The site on this bacterial endonuclease posed a problem of mixed chemistry. Its helices and strands presented aromatic and aliphatic side chains among glutamates, lysines and an arginine, so a binder had to cover a greasy surface while accommodating charges of both signs. The binder was an antibody Fv. All structures and outcomes here came from a structure prediction model, and none was measured at the bench.

The target sequence was: MVIVYVLQGTKRRYVGITNNLERRLREHASSSHSEKLIGPHHPLYTEKTESHAEARVREKFLKSGQGRDYLKQKFPDT

The starting Fv was: VH: EVQLVESGGGLVQPGKSLKLSCEASGFFFSLSEMHWVRQAPGRGLESVAYISGSGGITKYADAVKGRFTVSRDNAKNLLFLQMNILKSEDTAMYYCARFDLFRAYWGQGTMVTVSS VL: DIQMTQSPSSLPASLGDRVTINCQASQDIKKGLNWYQQKPGKAPKLLIYYANNLADGVPSRFSGSGSGRDSSFTISSLESEDIGSYYCQQGYYNPYTFGPGTKLEIK

Backbone model:
């Protein structure tokens, strides 16, 4: 099982995949690289997938121009 | 795995009230927008209500505004639909649904019949 | 509410036919349009998301196109398992709304 996730940060949104969301969120929270790139952040969206290949396809879509438009429309700044 | 289980349907007289429940599991419920969708026997799909993950934003189809209220209890992973002033045209199978970008999840539905 | 229309309402077709279903929204929904298939007694299944993207496990004979107010759904070569009802759904404004459906039948 692989999870596709989106973080909402003060600087930008971040899209990733992981087999352990809780561990990955802790890594983001303690990372100086994540702090510089994303800023303080929280989970915005997650979706479970059945395979790594499936998760990569979804990750690529969410990182694309279409995915960015979708996320902006679904989660407007409010 | 994602599971959605509706309950609370039944036979009810016009003008009366009924409260539907949906128990959610297998996902981060408090991060998920949720929807109620109904389908009258032999008819098409009709959205009924929307609620944001936090519960702070709700929206309704015109046909049910002022009569139906959607709510959620994120601590218990429960979604609710309070249906007041029921009419015969509200007779339908009621589904709770989660509409992700890449997949939709539906419960098995709970039947509501409004009849004298 | 955003009103959705769909044509045709009933579509008798033969195996191997190219079939097209059209959908129109009352307002601009950009590419926020999805297509669902529903078999009798079953929950609807997502086929196409964000106007023209194939959902996981959906055969390549299915496709979608369009933006703004007009969208279409095509099956390039109809197979017997494709029989059922098809719904467009706008996923741009809450509450989401569905088209009235198209019943696809073997002629």
């Amino acid at each position: 099982m692989v999870i596709v996730y989106v973080l909402q940060g003060t600087k930008r949104r971040y899209v990733g995949i992981t087999n352990n969301l809780e561990r990955r969120l802790r890594e983001h929270a303690s990372s100086s690289h994540s702090e510089k790139l994303i800023g303080p952040h929280h989970p915005l969206y997650t979706e479970k997938t059945e395979s790594h290949a499936e998760a990569r396809v979804r990750e690529k879509f969410l990182k694309s121009g279409q995915g960015r438009d979708y996320l902006k429309q679904k989660f407007p700044d409010t | 795995e994602v599971q959605l289980v509706e309950s609370g349907g039944g036979l009810v007289q016009p003008g009366k009230s009924l409260k539907l429940s949906c128990e959610a599991s297998g996902f981060f419920f408090s991060l998920s927008e949720m929807h109620w969708v109904r389908q009258a026997p032999g008819r098409g799909l009709e959205s009924v209500a929307y609620i944001s993950g936090s519960g702070g934003i709700t929206k309704y189809a015109d046909a049910v505004k002022g009569r139906f209220t959607v709510s959620r209890d994120n601590a218990k992973n429960l979604l609710f639909l309070q249906m007041n002033i029921l009419k015969s045209e509200d007779t339908a199978m009621y589904y709770c649904a989660r509409f992700d970008l890449f997949r939709a999840y539906w419960g098995q539905g709970t039947m509501v019949t409004v009849s004298s | 509410d955003i009103q959705m229309t769909q044509s045709p309402s009933s579509l008798p077709a033969s195996l191997g036919d190219r079939v097209t279903i059209n959908c129109q929204a009352s307002q601009d929904i950009k590419k926020g349009l999805n297509w669902y298939q529903q078999k009798p007694g079953k929950a609807p299944k997502l086929l196409i998301y964000y106007a023209n993207n194939l959902a996981d496990g959906v055969p390549s004979r299915f496709s979608g196109s369009g933006s703004g107010r007009d969208s279409s759904f095509t099956i390039s070569s109809l197979e017997s398992e494709d029989i059922g009802s098809y719904y467009c759904q706008q996923g741009y404004y809450n509450p989401y709304t569905f088209g009235p459906g198209t019943k696809l039948e073997i002629k």

Numbering is sequential along each chain and follows no antibody scheme. Binder residues carry VH or VL, and residues without a prefix are the target's. Each trial was built on, and compared with, the best design so far, which I call the template.

The first trial, VL K31L, retained the template's predicted affinity. The lysine in CDR-L1 had only grazed Q66, whereas leucine rested against it. A small nonpolar contact with a polar side chain was apparently worth little, and the template kept its lysine.

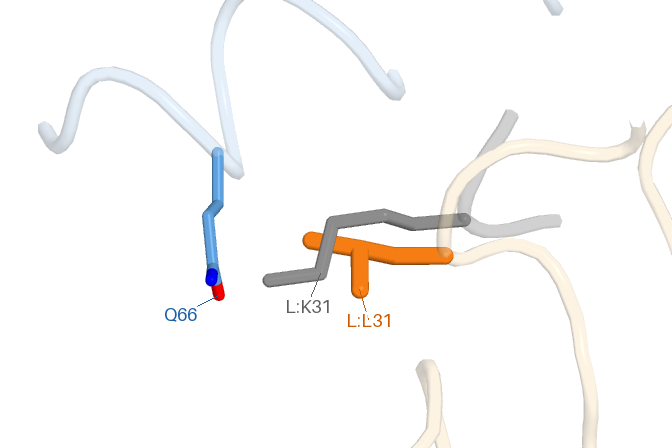
VL K31L beside Q66, with the old side chain in gray, the new one in orange and the target in blue. Only one of the repeated predictions is pictured each time, with dashes for its possible hydrogen bonds; a bond that most other predictions lack is treated as absent in the text.

VL D56N was predicted to make the Fv neither tighter nor looser. This CDR-L2 aspartate had formed a salt bridge with R58, but it also lay against the like charge of E54. Asparagine stayed in contact with E54 and gave up both the attraction and the repulsion. The two losses may have roughly cancelled, and the edit was not kept.

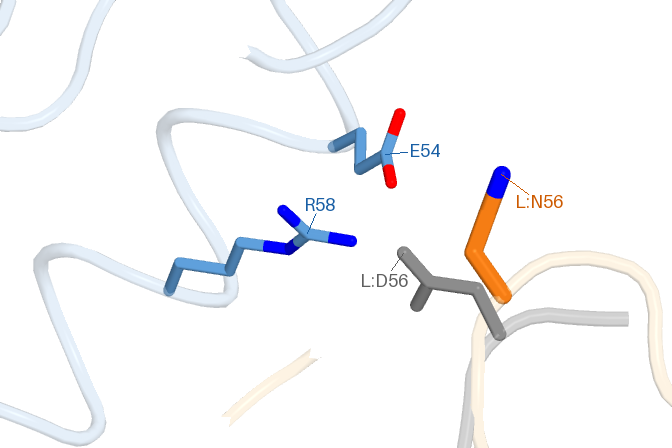
VL D56N with the target's E54 and R58.

Per the model, binding fell sharply after VL Y50D. The tyrosine, also in CDR-L2, had lain across F61, Q66 and Y70, and without it the Fv could not be placed reliably. Aspartate is short and costly to strip of water, so it was probably a poor substitute for a ring on this largely aromatic surface.

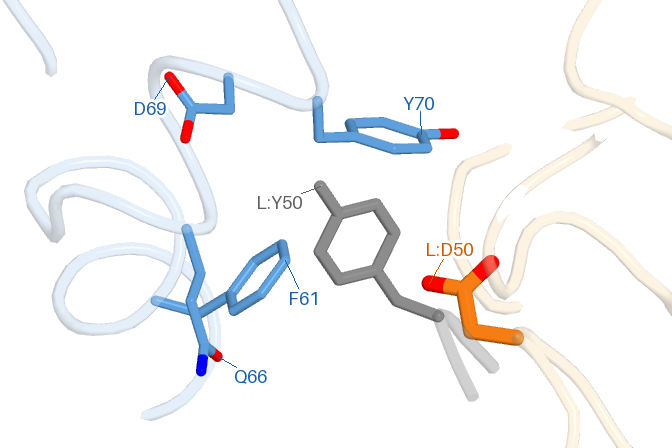
VL Y50D with the target's F61, Q66, D69 and Y70.

The VL Y50S variant seemed, in the prediction, to bind less strongly than the template. The decline was smaller than with aspartate, although the pose was again uncertain. Since a neutral residue also did poorly, the added charge could not have been the whole explanation. Serine offered a hydroxyl but no broad face for F61 and Y70, which pointed to the ring as the useful part. The tyrosine stayed.

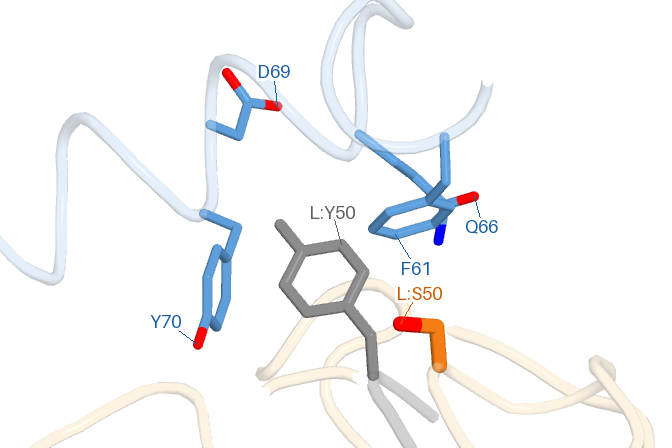
VL Y50S with the target's F61, Q66, D69 and Y70.

As for VH D100H, predicted binding matched the template's. The CDR-H3 aspartate had sat against E47, another pairing of like charges. Histidine removed that repulsion, still touched E47, and both leaned on Y45 and hydrogen-bonded to it. Elsewhere VH F28 reached K48 and VH F102 reached Y45. However, the hydrogen bonds from the VH G26 backbone to K48 and from VH R98 to the T46 backbone disappeared, as did the contact of VH L31 with P43. This looked like an even trade, and the edit was dropped.

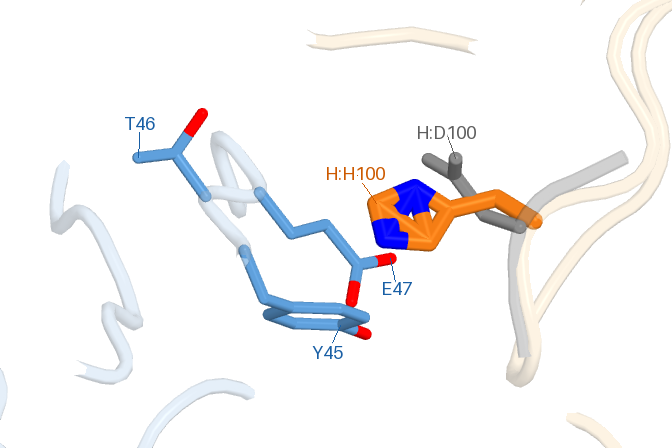
VH D100H with the target's Y45, T46 and E47.

VH F102I left predicted affinity greatly diminished. The phenylalanine in CDR-H3 had nestled among E47, R58, F61 and L62, bridging a strand and a helix of the target. With isoleucine there was no trustworthy pose. The side chain was still hydrophobic, but it was shorter and branched near the backbone, and presumably could not fill the same space.

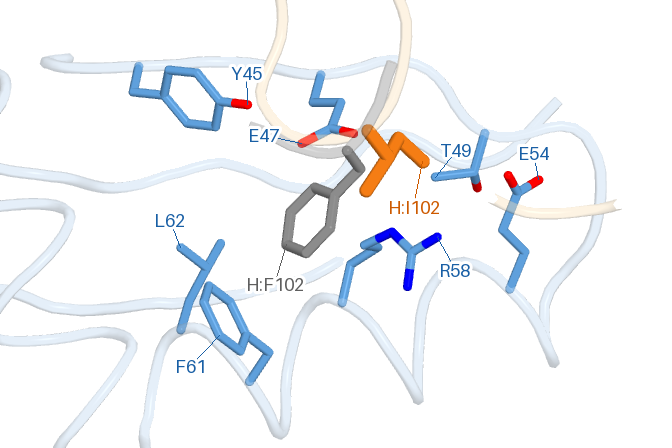
VH F102I with the target's Y45, E47, T49, E54, R58, F61 and L62.

VH F102L likewise made for a much looser binder in the model, with no dependable placement. Leucine branches farther from the backbone, so isoleucine's particular shape was unlikely to be the sole problem. I inferred that this position needed the reach and flat face of a ring, which can lie against both an aromatic neighbor such as F61 and an arginine such as R58. The phenylalanine remained.

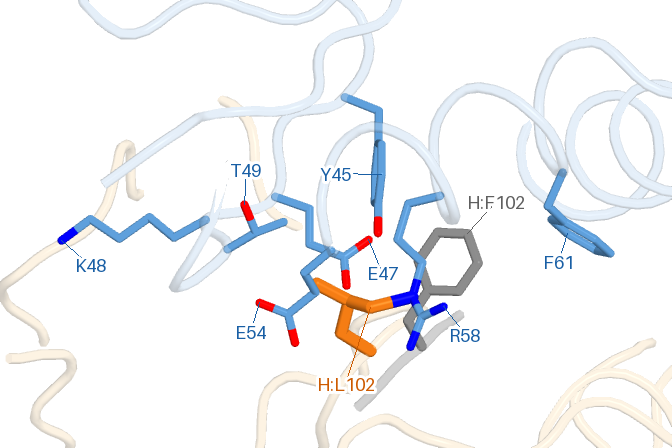
VH F102L with the target's Y45, E47, K48, T49, E54, R58 and F61.

After VH L101R, computed binding moved steeply downward. The leucine, next door in CDR-H3, had made nonpolar contacts with F61 and Y70, and the arginine variant did not settle convincingly on the target. Arginine is longer and needs water or a partner for its charge, so both its size and its polarity may have counted against it. The edit was discarded.

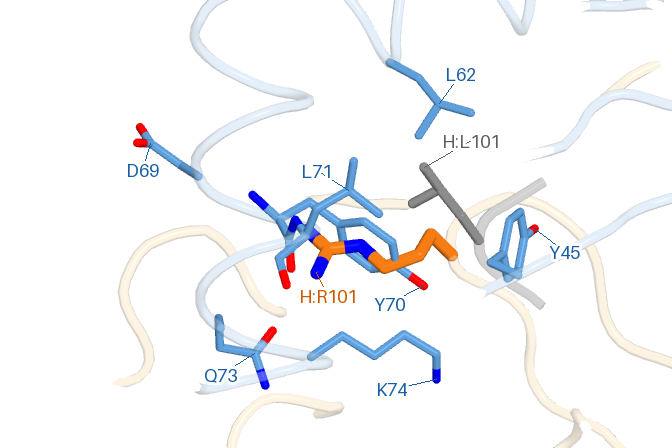
VH L101R, laid onto the earlier design's pose, with the target's Y45, L62, D69, Y70, L71, Q73 and K74.

The double variant VH E33I/L101W appeared to bind far less strongly than the template, according to the model. VH E33 in CDR-H1 had formed a salt bridge with K74, which isoleucine could not make, while tryptophan put a much bulkier group where leucine had met F61 and Y70. The pose was unreliable, and neither edit was tested alone. Crowding would fit the arginine result, but the lost salt bridge could also have been responsible. Neither edit was kept.

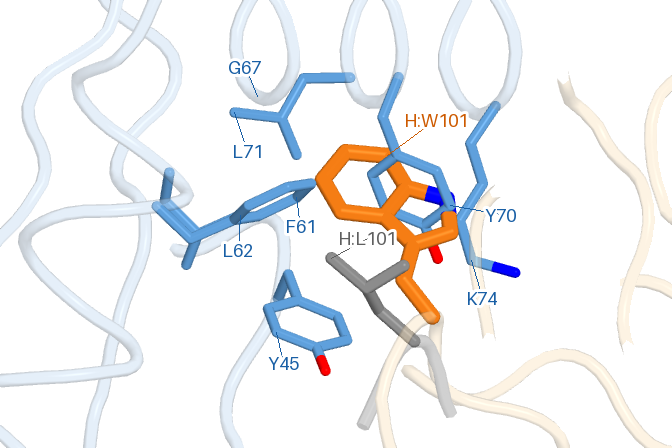
VH L101W, laid onto the earlier design's pose, with the target's Y45, F61, L62, G67, Y70, L71 and K74.

With VL N53F, the Fv was predicted to bind more tightly. The CDR-L2 asparagine had only brushed F61 and Q66, and phenylalanine made substantial contact with both. CDR-H3 adjusted as well: VH D100 left E47 for Y45, escaping the like charge, and VH L101 exchanged F61 for Y45 and L62. Extra aromatic coverage of F61 was a plausible source of the gain, perhaps helped by that rearrangement. This variant became the template.

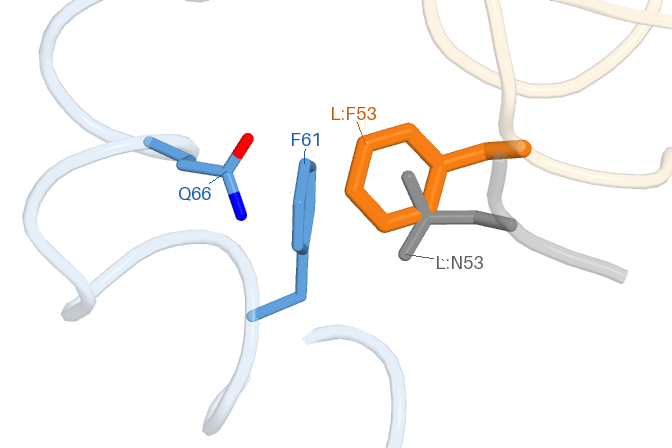
VL N53F with the target's F61 and Q66.

VL Y49F improved predicted affinity over the new template. This framework residue, just before CDR-L2, had touched F61 in the starting design but by now rested on Y70. As phenylalanine it reached both rings. The edit removed only a hydroxyl, which suggested that a purely nonpolar ring sat more comfortably against these aromatics. It was carried forward together with VL N53F.

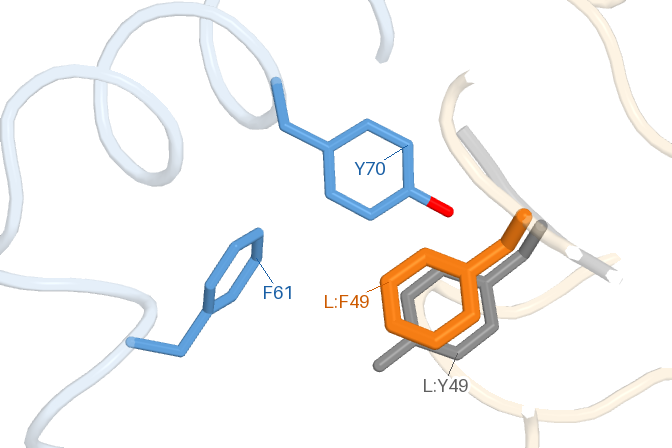
VL Y49F with the target's F61 and Y70.

VH F28W was expected from the model to be a looser binder. In the template, this CDR-H1 phenylalanine lay against L21 and T46. Tryptophan held on to L21 but traded T46 for P43. The larger ring may have fitted less well, though that exchange alone did not clearly explain the decline. The template kept its phenylalanine.

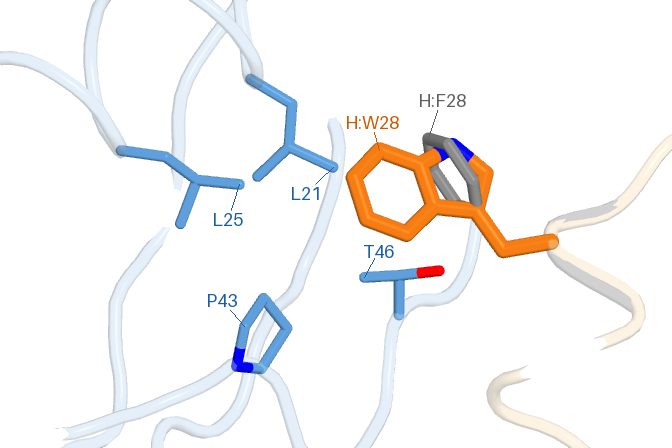
VH F28W with the target's L21, L25, P43 and T46.

Modelled binding dropped a long way after VL G32Q. The glycine in CDR-L1 had hydrogen-bonded through its backbone to Q73, and the glutamine variant could not be positioned with any assurance. Any residue can in principle make a backbone bond, but glycine allows an especially close approach. A side chain here may have taken up room that the target needed, and the edit was not kept.

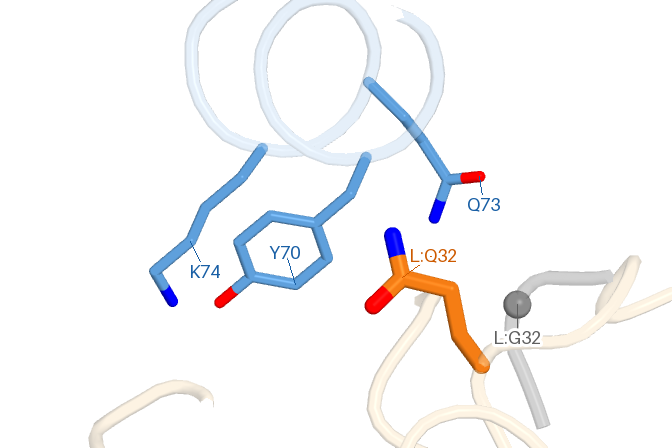
VL G32Q with the target's Y70, Q73 and K74.

The variant combining VH R103Y/VL Y50N seemed to bind much less strongly in the prediction. VH R103 in CDR-H3 had made only glancing contact with E47 and R58, whereas VL Y50 now lay along D69, Y70 and Q73. No credible pose emerged. Given the aspartate and serine results, losing the VL ring was the likelier cause, but the effect of the VH edit remained unknown. Both were dropped.

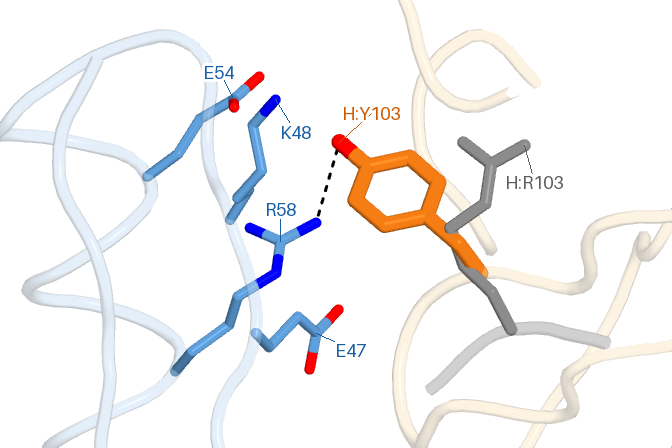
VH R103Y with the target's E47, K48, E54 and R58.

In the case of VL G32L, the prediction was for looser binding, though the loss was milder than with glutamine. Leucine touched Y70, Q73 and K74, and VL K30 picked up Q73, but the backbone hydrogen bond that glycine had made to Q73 was gone. So were the bond from the VH F99 backbone to K74 and the contacts of VH L101 with L71 and of VL Y50 with D69. The side chain seemed to have won its own contacts by displacing its neighbors'. With polar and nonpolar replacements both faring worse, lack of space was the simplest reading, and glycine stayed.

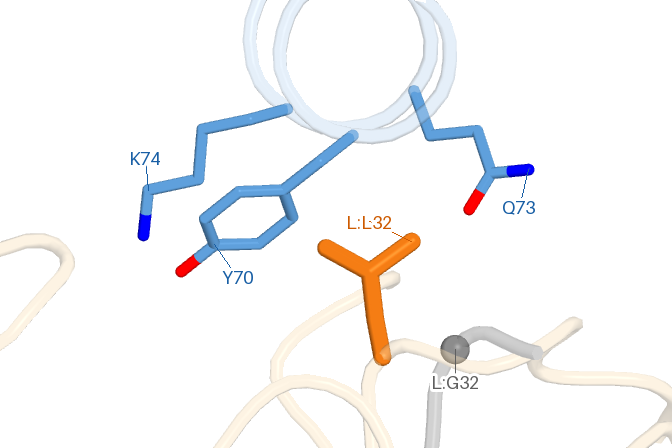
VL G32L with the target's Y70, Q73 and K74.

VL Y50K greatly reduced predicted affinity. The tyrosine had covered D69, Y70 and Q73, and although lysine might in principle have paired with D69, the model found no reliable arrangement. Acidic, small neutral and basic replacements had now all lost ground, consistent with a need for the aromatic surface itself. The template was unchanged.

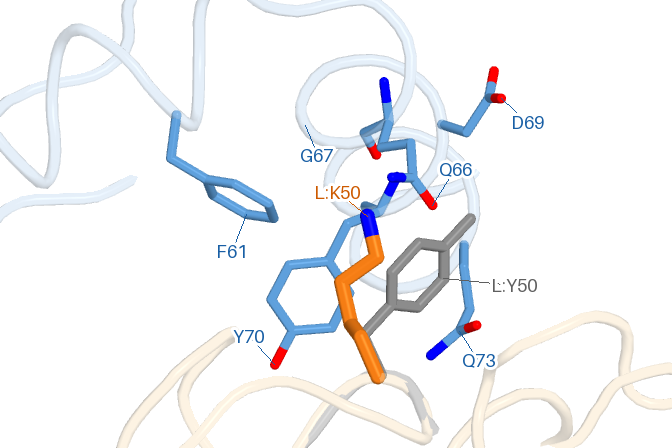
VL Y50K, laid onto the earlier design's pose, with the target's F61, Q66, G67, D69, Y70 and Q73.

VH D100G/VL D56K was predicted to make the Fv a tighter binder. At VL 56, the aspartate had paired with R58 while sitting near E54. Lysine gave up R58 and formed salt bridges with E50 and E54, turning a repulsion into an attraction. At VH 100, the aspartate had rested on Y45, and glycine only skimmed Y45, E47, Y70 and K74. Meanwhile VH F102 regained contact with E47 and VH Y105 hydrogen-bonded to it, while the VL G91 backbone lost a hydrogen bond to Q73.

The earlier edits at these positions, VL D56N and VH D100H, had each removed the acid with no predicted gain. The benefit may therefore have come from the new positive charge, from the room glycine gave CDR-H3, or from both, and no variant separated them. Both edits were carried forward.

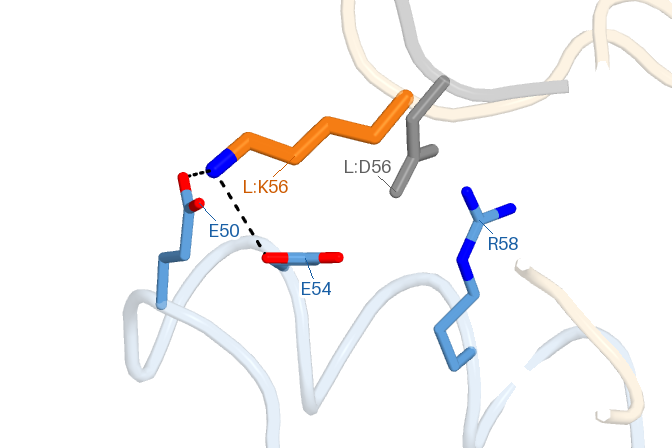
VL D56K with the target's E50, E54 and R58.

That variant was the best design overall. It carried VH D100G and VL Y49F/N53F/D56K, its interface was modelled with confidence, and its predicted binding was far better than that of the starting Fv.

Its sequence was: VH: EVQLVESGGGLVQPGKSLKLSCEASGFFFSLSEMHWVRQAPGRGLESVAYISGSGGITKYADAVKGRFTVSRDNAKNLLFLQMNILKSEDTAMYYCARFGLFRAYWGQGTMVTVSS VL: DIQMTQSPSSLPASLGDRVTINCQASQDIKKGLNWYQQKPGKAPKLLIFYANFLAKGVPSRFSGSGSGRDSSFTISSLESEDIGSYYCQQGYYNPYTFGPGTKLEIK

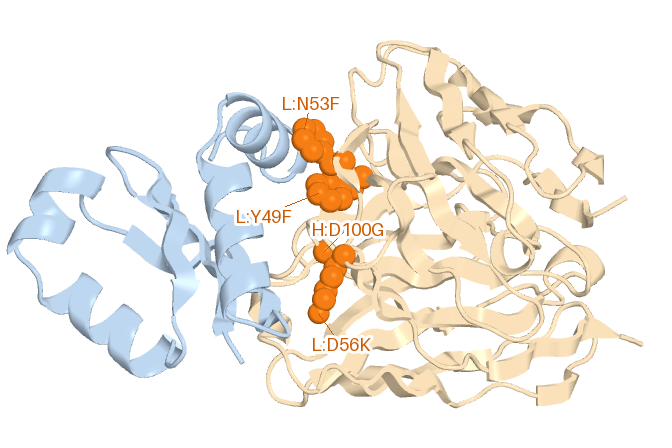
The whole final complex, with the target in pale blue, the binder in pale orange and the side chains that differ from the start as orange spheres.

For this target, the predictions favored above all a well-fitted cover for the hydrophobic surface around F61, L62 and Y70. That meant phenylalanine at VH 102 among E47, R58, F61 and L62, and leucine at VH 101 against Y45, L62, Y70, L71 and K74, with the backbone of both residues making hydrogen bonds. The light chain completed the cover with phenylalanines at VL 49 and VL 53 on F61, and tyrosine at VL 50 along Q66, D69, Y70 and Q73.

Around that core, they favored glycine at VL 32 for a close approach to Q73, and phenylalanine over tryptophan at VH 28 beside L21. Lysine at VL 56, facing E50 and E54, and glycine at VH 100 were supported only as a pair. Hydrogen bonds from VH G26, VH R98 and VH Y105 to the strand from T46 to K48, and from VL K31 and VL Y96 to Q66 and K74, rounded out the modelled interface, though their individual worth was not established. The changes to avoid, on these predictions, were replacing the ring at VH 102 or VL 50 with a nonaromatic side chain, putting a long charged residue at VH 101, and adding bulk at VL 32.